# Mutations in a minibinder against a DUF3805 domain-containing protein

The target was a DUF3805 domain-containing protein from Gammaproteobacteria.

Target sequence: MQMLETDWWTIELPPEWEAEQDDEVVVIEDEDGVSCIEISSLVREDGVVSDADLAGFSLDLREEGHTSRPVSVGAWRGELFVHDDAEHHWREWFLRQGGHFVYIAYHCLLEHKHMDDAAVDEILATLEPRNAA

Starting binder sequence: QDEAESRRRYRLYLFRLFELIQELLEELDGDLTKAEMIEIAEQYIDELEDLAEEAGLDIVMYFDDGSLYLQLNKNFIYVFKAQ

Folding the sequences together gives this model.
């Protein structure tokens, strides 16, 4: 495991997973290019991220007819949407911890569905906010 | 993928839109007259419209009965209640 650190959070990656930072998004892929994790985050100044905030951000998924379930991922709490489109399997997390808000999108081709679920869950369980109150 | 990139872009601009809406609601917190609330909201509308356009959304903002309504289109309605 090696630690990747951003201004807002840290995560631990196994050696076969590589990260690339694209200004506002961190893209994490396994070495075979089978699975992709994308992490975006925000911090509210002087505020707390609410469940209403999470619901607003996931509006498109709900209007497409997808449903969520409540989840906890390490220190984070929020909602998870799991759905497929014509080409990909998606797992999308909308998470909060104090003033931190993270959006995590996992996707893979449908033929690889569930192959990396345990590895992805283990990686995301190491996600920690920085400077959280 | 073009669809994955399109979804990522939509999320990014929607995320920025929510951040700006939260800033607006924080400025509307407290003992403000309706006229003061409208004046504050008018300072945000241009940037809200710009972000909504980037997300491919139409946005309408109005006050009704003490609540701020933000409507992205007739099928996508966000309600943020002013205190």
């Amino acid at each position: 495991m090696q630690m990747l650190e951003t201004d807002w959070w840290t995560i631990e990656l196994p050696p076969e997973w590589e990260a690339e930072q694209d200004d506002e998004v961190v893209v994490i892929e396994d070495e075979d290019g089978v699975s992709c994790i994308e992490i975006s985050s925000l911090v509210r100044e002087d505020g707390v991220v609410s469940d209403a905030d999470l619901a607003g951000f996931s509006l498109d998924l709900r209007e497409e007819g997808h449903t969520s379930r409540p989840v906890s991922v390490g220190a984070w709490r929020g909602e998870l949407f799991v759905h497929d489109d014509a080409e990909h399997h998606w797992r999308e997390w909308f998470l909060r911890q104090g003033g931190h808000f993270v959006y995590i999108a996992y996707h893979c081709l449908l033929e690889h569905k569930h192959m990396d679920d345990a590895a992805v869950d283990e990686i995301l369980a190491t996600l920690e906010p920085r400077n959280a109150a | 993928q073009d669809e994955a990139e399109s979804r990522r872009r939509y999320r990014l601009y929607l995320f920025r839109l929510f951040e700006l809406i939260q800033e607006l609601l924080e400025e509307l917190d407290g003992d403000l007259t309706k006229a003061e609330m409208i004046e504050i909201a008018e300072q945000y509308i241009d940037e809200l419209e710009d972000l909504a356009e980037e997300a491919g959304l139409d946005i309408v903002m109005y006050f009704d009965d003490g609540s701020l309504y933000l409507q992205l289109n007739k099928n996508f309605i966000y309600v943020f209640k002013a205190q």

All structures and binding effects described here came from computation, not experiment.

## L32A + Y78K

L32A + Y78K scored about level with the template, the best design so far, which at this point was the starting binder. Neither L32, in a binder loop, nor Y78, in its third strand, had made steady contact with the target. The variant could not be placed reliably on the target, so contacts offered no further explanation. The template was kept.

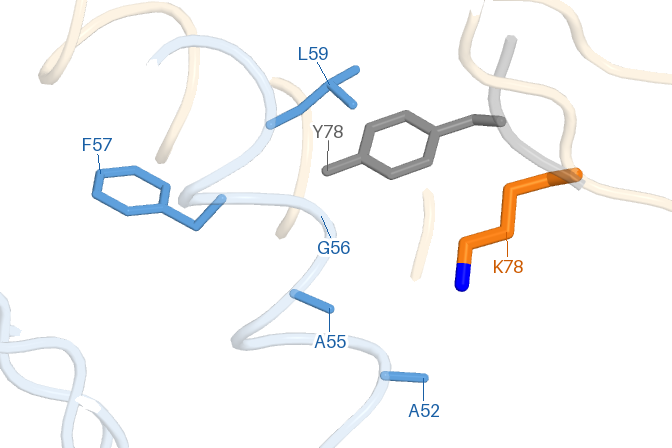
Y78K, laid onto the earlier design's pose near target A52, A55, G56, F57 and L59, with the old side chain gray, the new one orange and target residues blue. Dashes in these pictures mark polar contacts in a single prediction; only those that persist from model to model count as bonds in the text.

## Y10R + Y69F + V79K

Y10R + Y69F + V79K gave a predicted gain and became the template. In the binder's first helix, Y10 had rested against target D60. Arginine suited that acidic neighborhood in principle, but neither R10 nor the mutated strand residues held a steady target contact. Elsewhere, binder L12 reached target V25, F18 reached target L59, and E19 formed a salt bridge with target R44, while binder A4 and R11 each loosened a contact. No single mutation could be credited.

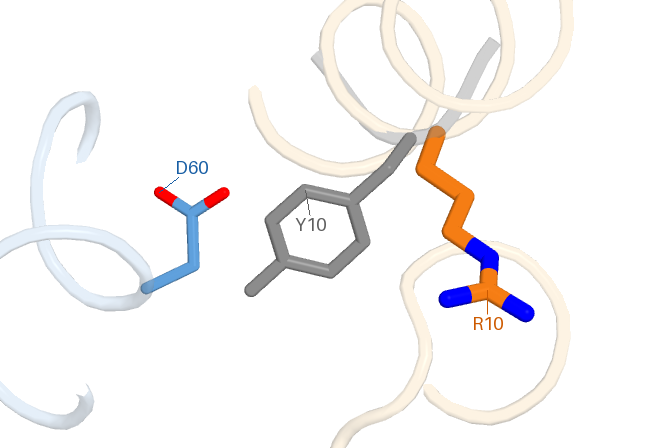
Y10R beside target D60.

## R7W

With R7W, computed binding went down. Binder R7, in the first helix, had lain against target W90 while forming a salt bridge with target E92. Tryptophan kept the W90 contact and added target H83, but could not supply a positive charge. The lost charge pairing probably mattered more than the added aromatic packing, and arginine stayed.

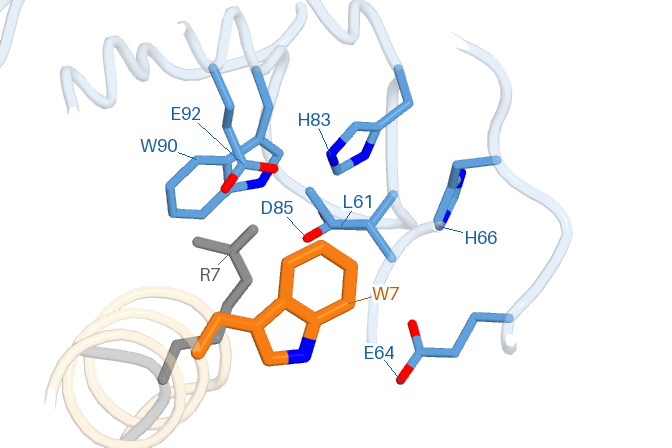
R7W among target residues including H83, W90 and E92.

## A4P

A4P was superior by the score and was carried forward. Near the start of the binder's first helix, alanine had only grazed target W90, whereas proline nestled against target H88, W90 and H107. Proline is usually tolerated in a helix's first turn, and its ring packs well against aromatic side chains, which plausibly explained the improvement.

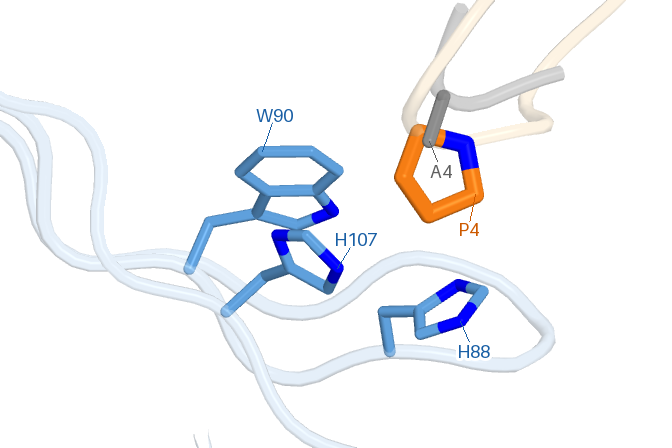
A4P beside target H88, W90 and H107.

## E3Y + R7K + F18Q

E3Y + R7K + F18Q brought a large predicted loss and was discarded. All three sites lay in the binder's first helix. E3 had sat unfavorably close to target E87, R7 had engaged target W90 and E92, and F18 had covered target G56, F57 and L59. Any relief of charge repulsion was apparently outweighed by changing the other side chains, although the modelled placement was too uncertain to show how.

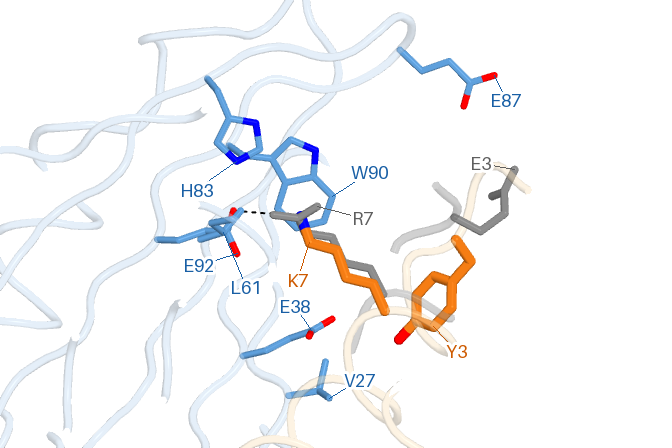
R7K and E3Y with target residues including E87, W90 and E92.

## R11W + E26A + S67A

R11W + E26A + S67A scored far below the template and was dropped. Binder R11, in the first helix, had formed salt bridges with target D60 and E92, hydrogen-bonded to the backbone of target F57, and contacted target L61, F94 and Y103. Binder E26 and S67 had lacked steady contacts. Removing the arginine was the obvious suspect, but the mutations came together and no dependable binding arrangement emerged.

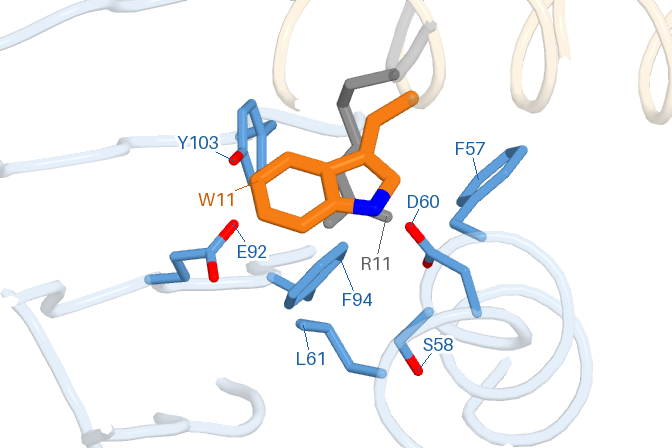
R11W, laid onto the earlier design's pose, with target residues including F57, D60 and E92.

## R11W + Q71R

Computed binding fell sharply with R11W + Q71R, so the template stood. Q71, in the binder's second strand, had made no lasting target contact, and the variant's position on the target was again uncertain. The recurrence of R11W suggested that this template depended on the arginine's charge pairing, without ruling out an effect of Q71R.

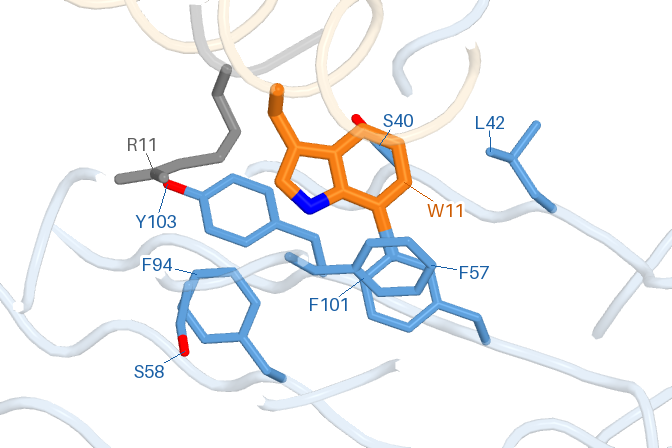
R11W near target residues including F57, F94, F101 and Y103.

## R11W + E19D + L72W

R11W + E19D + L72W was far inferior by the score and was not retained. Binder W11 kept the hydrogen bond to the target F57 backbone and lay among target F57, F101 and Y103, but the D60 and E92 salt bridges were gone. The shorter binder D19 still paired with target R44 while losing target L42, and W72 gave up a faint contact with target L59. The whole binder shifted, pulling P4 away from target H88 and W90, so the cost may have spread well beyond the mutated sites.

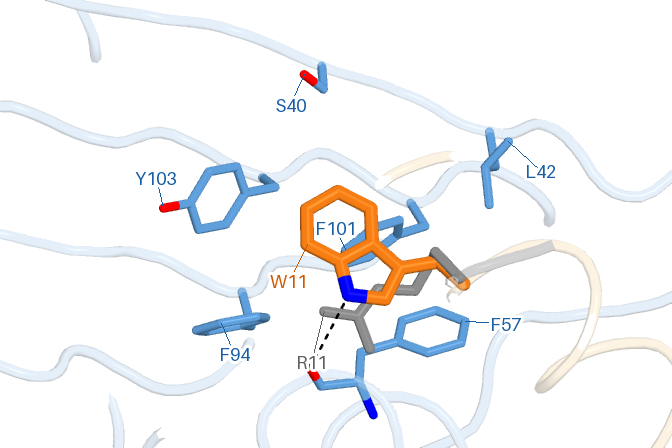
R11W, with the old binder laid onto the new pose, near target residues including F57, F101 and Y103.

## D2E + L14A + L72A

D2E + L14A + L72A produced a predicted loss and was set aside. In the binder's first helix, L14 had leaned on target F57, which alanine no longer reached. Binder R11 also lost its hold on the target F57 backbone and F94. Binder positions 2 and 72 had only brushed the target, so reduced hydrophobic packing at 14 was the likeliest cause, though it was not isolated.

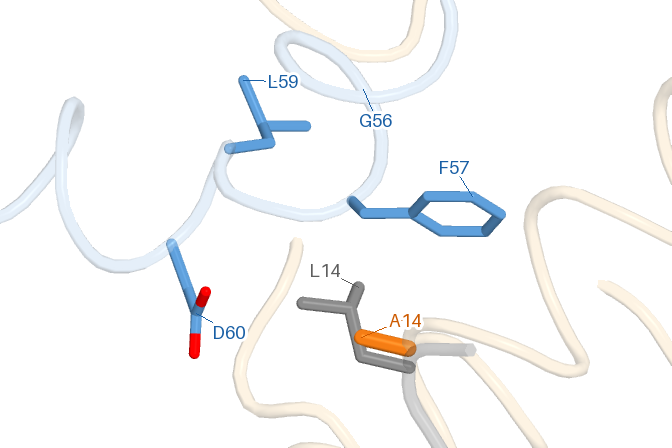
L14A beside target G56, F57, L59 and D60.

## F15W + N73R

F15W + N73R sent computed binding steeply down, leaving the template unchanged. F15, in the binder's first helix, had occupied an aromatic pocket formed by target F57, F94, F101 and Y103, while loop residue N73 had hydrogen-bonded to target E63. Tryptophan may have been too bulky for the pocket, but without a trustworthy model of the complex, either mutation could have been responsible.

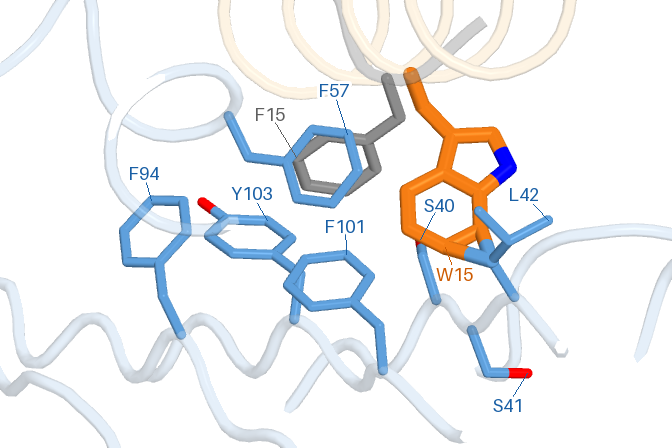
F15W among target residues including F57, F94, F101 and Y103.

## D2S + L14I

D2S + L14I scored above the template and replaced it. Binder I14 preserved the contact with target F57 and added one with target D60. Serine removed an acidic binder residue that had skimmed target D85, and binder E3 no longer sat close to target E87. Snugger packing and reduced repulsion were both plausible contributors.

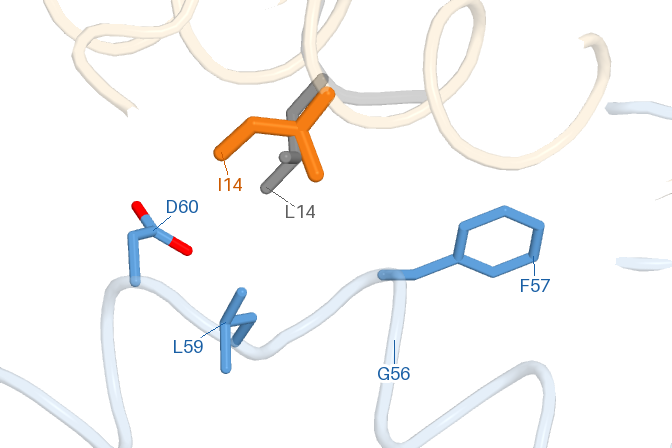
L14I beside target G56, F57, L59 and D60.

## Q22F + E26A

Computed binding went up with Q22F + E26A, and both mutations entered the template. Farther along the binder's first helix, Q22 had made only glancing contact with target R44 and D53. Phenylalanine settled against both and also reached hydrophobic target L42 and F57. Binder A26 touched target D46, where glutamate would have brought a like charge. Together these changes appeared to extend the packed surface, outweighing the lost salt bridge between binder E19 and target R44.

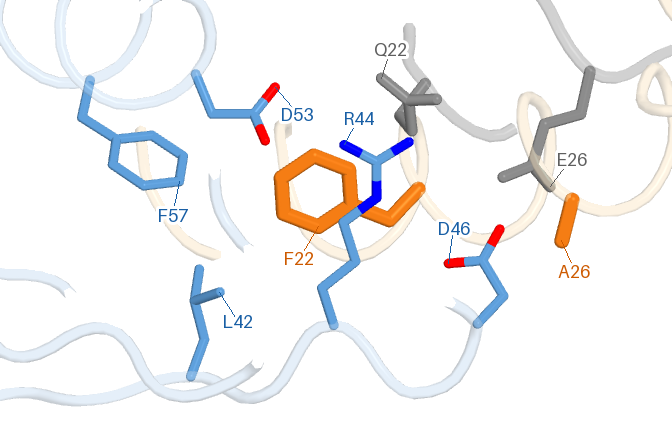
Q22F and E26A with target L42, R44, D46, D53 and F57.

## R11W

On its own, in the updated template, R11W left computed binding essentially unchanged and was not adopted. Binder W11 gave up the salt bridges to target D60 and E92, but hydrogen-bonded to target S40 and lay against target F57, F94, F101 and Y103. Binder R7 picked up a D60 salt bridge, while binder F15 lost target F57 and F101. These exchanges seemed to balance. The earlier losses with R11W could therefore have reflected its companion mutations or a less accommodating template.

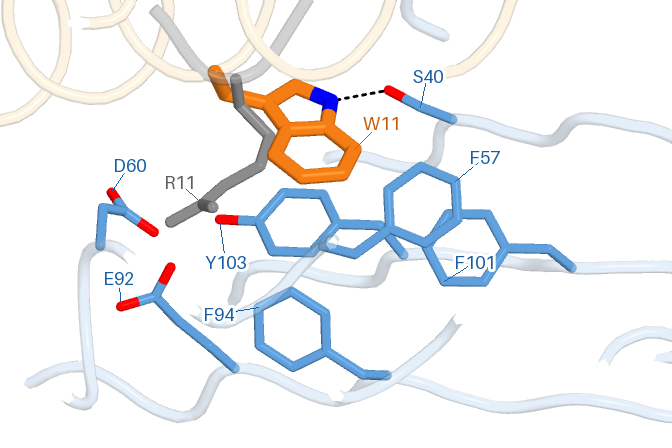
R11W among target S40, F57, D60, E92, F94, F101 and Y103.

## R16N + F22Y

R16N + F22Y was inferior by the score and was rejected. R16, in the binder's first helix, had formed salt bridges with target D23 and E24, whereas the short, neutral asparagine scarcely reached E24. Binder Y22 gained a hydrogen bond to target D53 but lost contact with target F57. The new bond apparently did not repay the lost charge pairing and aromatic packing.

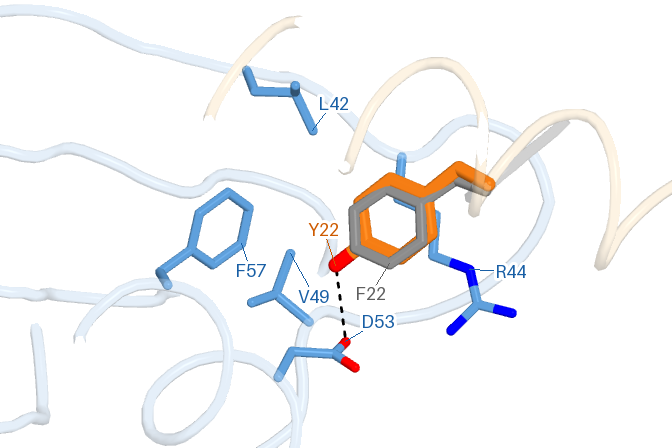
F22Y beside target L42, R44, V49, D53 and F57.

## R7K + F18Q

R7K + F18Q scored far below the template, which was retained. Binder K7 preserved the target W90 contact and E92 salt bridge, adding a hydrogen bond to target H83. Binder Q18 still touched target G56 and F57, but placed a polar amide where a hydrophobic ring had been. Binder R10 lost a salt bridge to target D60, and R11 its bond to the target F57 backbone. Since lysine reproduced arginine's contacts, F18Q seemed the likelier cause.

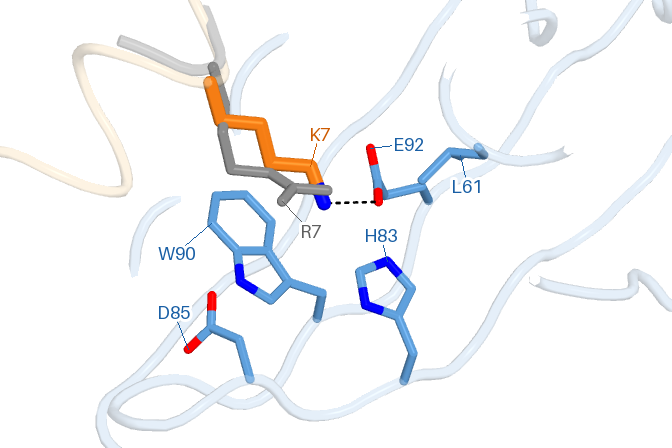
R7K with target L61, H83, D85, W90 and E92.

## F15L + A82G

A predicted loss followed F15L + A82G, and neither mutation was kept. Binder L15 still contacted target S40, F57 and F101 but no longer reached Y103. Binder position 82, in the terminal loop, made no steady contact in either form. Leucine probably filled the aromatic pocket less completely than phenylalanine.

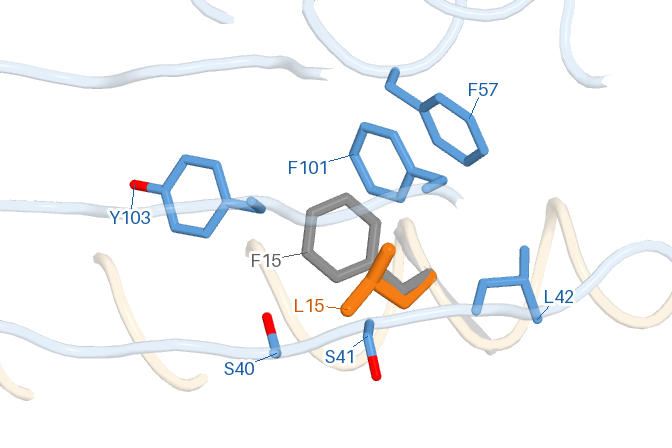
F15L beside target residues including S40, F57, F101 and Y103.

## F18Q + L25E

F18Q + L25E led to a large predicted loss and was discarded. In the binder's first helix, E25 turned a marginal contact into a salt bridge with target R44. Binder Q18 remained against target G56 and F57, yet binder R10 again lost target D60 and R11 its backbone hydrogen bond. Every variant containing F18Q had fared much worse, suggesting a need for the hydrophobic ring, although that mutation was never tested alone.

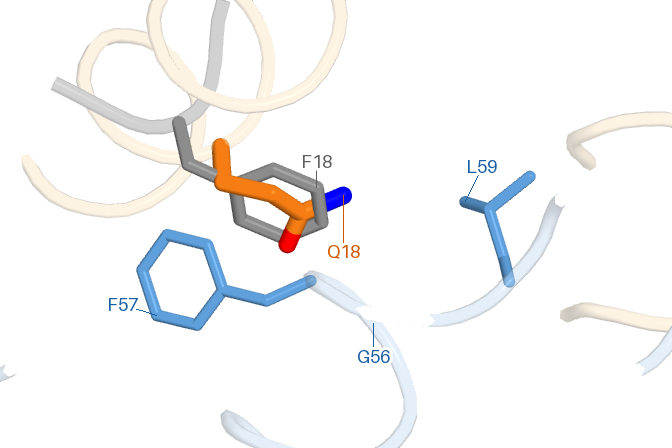
F18Q beside target G56, F57 and L59.

## What the predictions favored

The best design carried D2S + A4P + Y10R + L14I + Q22F + E26A + Y69F + V79K and scored far above the starting binder, with a confidently predicted interface.

Final binder sequence: QSEPESRRRRRLYIFRLFELIFELLAELDGDLTKAEMIEIAEQYIDELEDLAEEAGLDIVMYFDDGSLFLQLNKNFIYKFKAQ

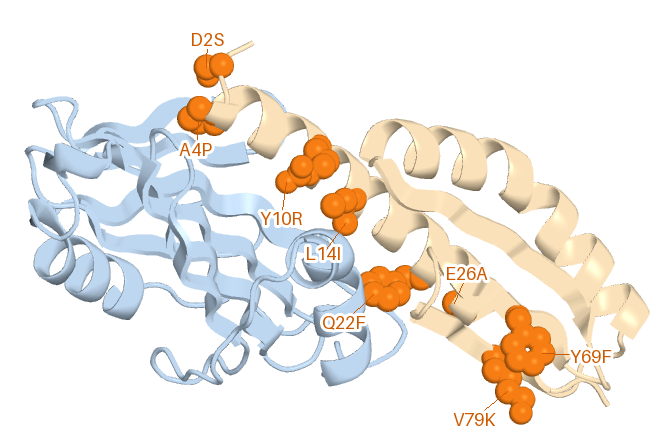
The final complex, with the target pale blue, the binder pale orange and side chains that differ from the start shown as orange spheres.

The predictions favored a binder helix that presented a hydrophobic stripe to the surface around target F57. That stripe comprised isoleucine at 14 and phenylalanines at 15, 18 and 22, with F15 also reaching target F101 and Y103. Proline at binder position 4 fitted against target H88, W90 and H107, and a small alanine at 26 accommodated target D46. Beyond the helix, binder N73, F76 and Y78 met the target stretch from A52 to E63.

Positive side chains complemented the surrounding acids. Binder R7 paired with target E92, R8 with D22 and E38, R10 with D60 and E64, R11 with D60 and E92, and R16 with D23 and E24. Tryptophan at 11 was tolerated in the final design but offered no advantage.

The clearest change to avoid was tryptophan in place of binder R7. Evidence from combined mutations also argued against shrinking position 14, changing the size of F15, placing glutamine at 18, or pairing a neutral 16 with tyrosine at 22. A new hydrogen bond or salt bridge did not raise predicted binding when it came at the expense of the hydrophobic stripe.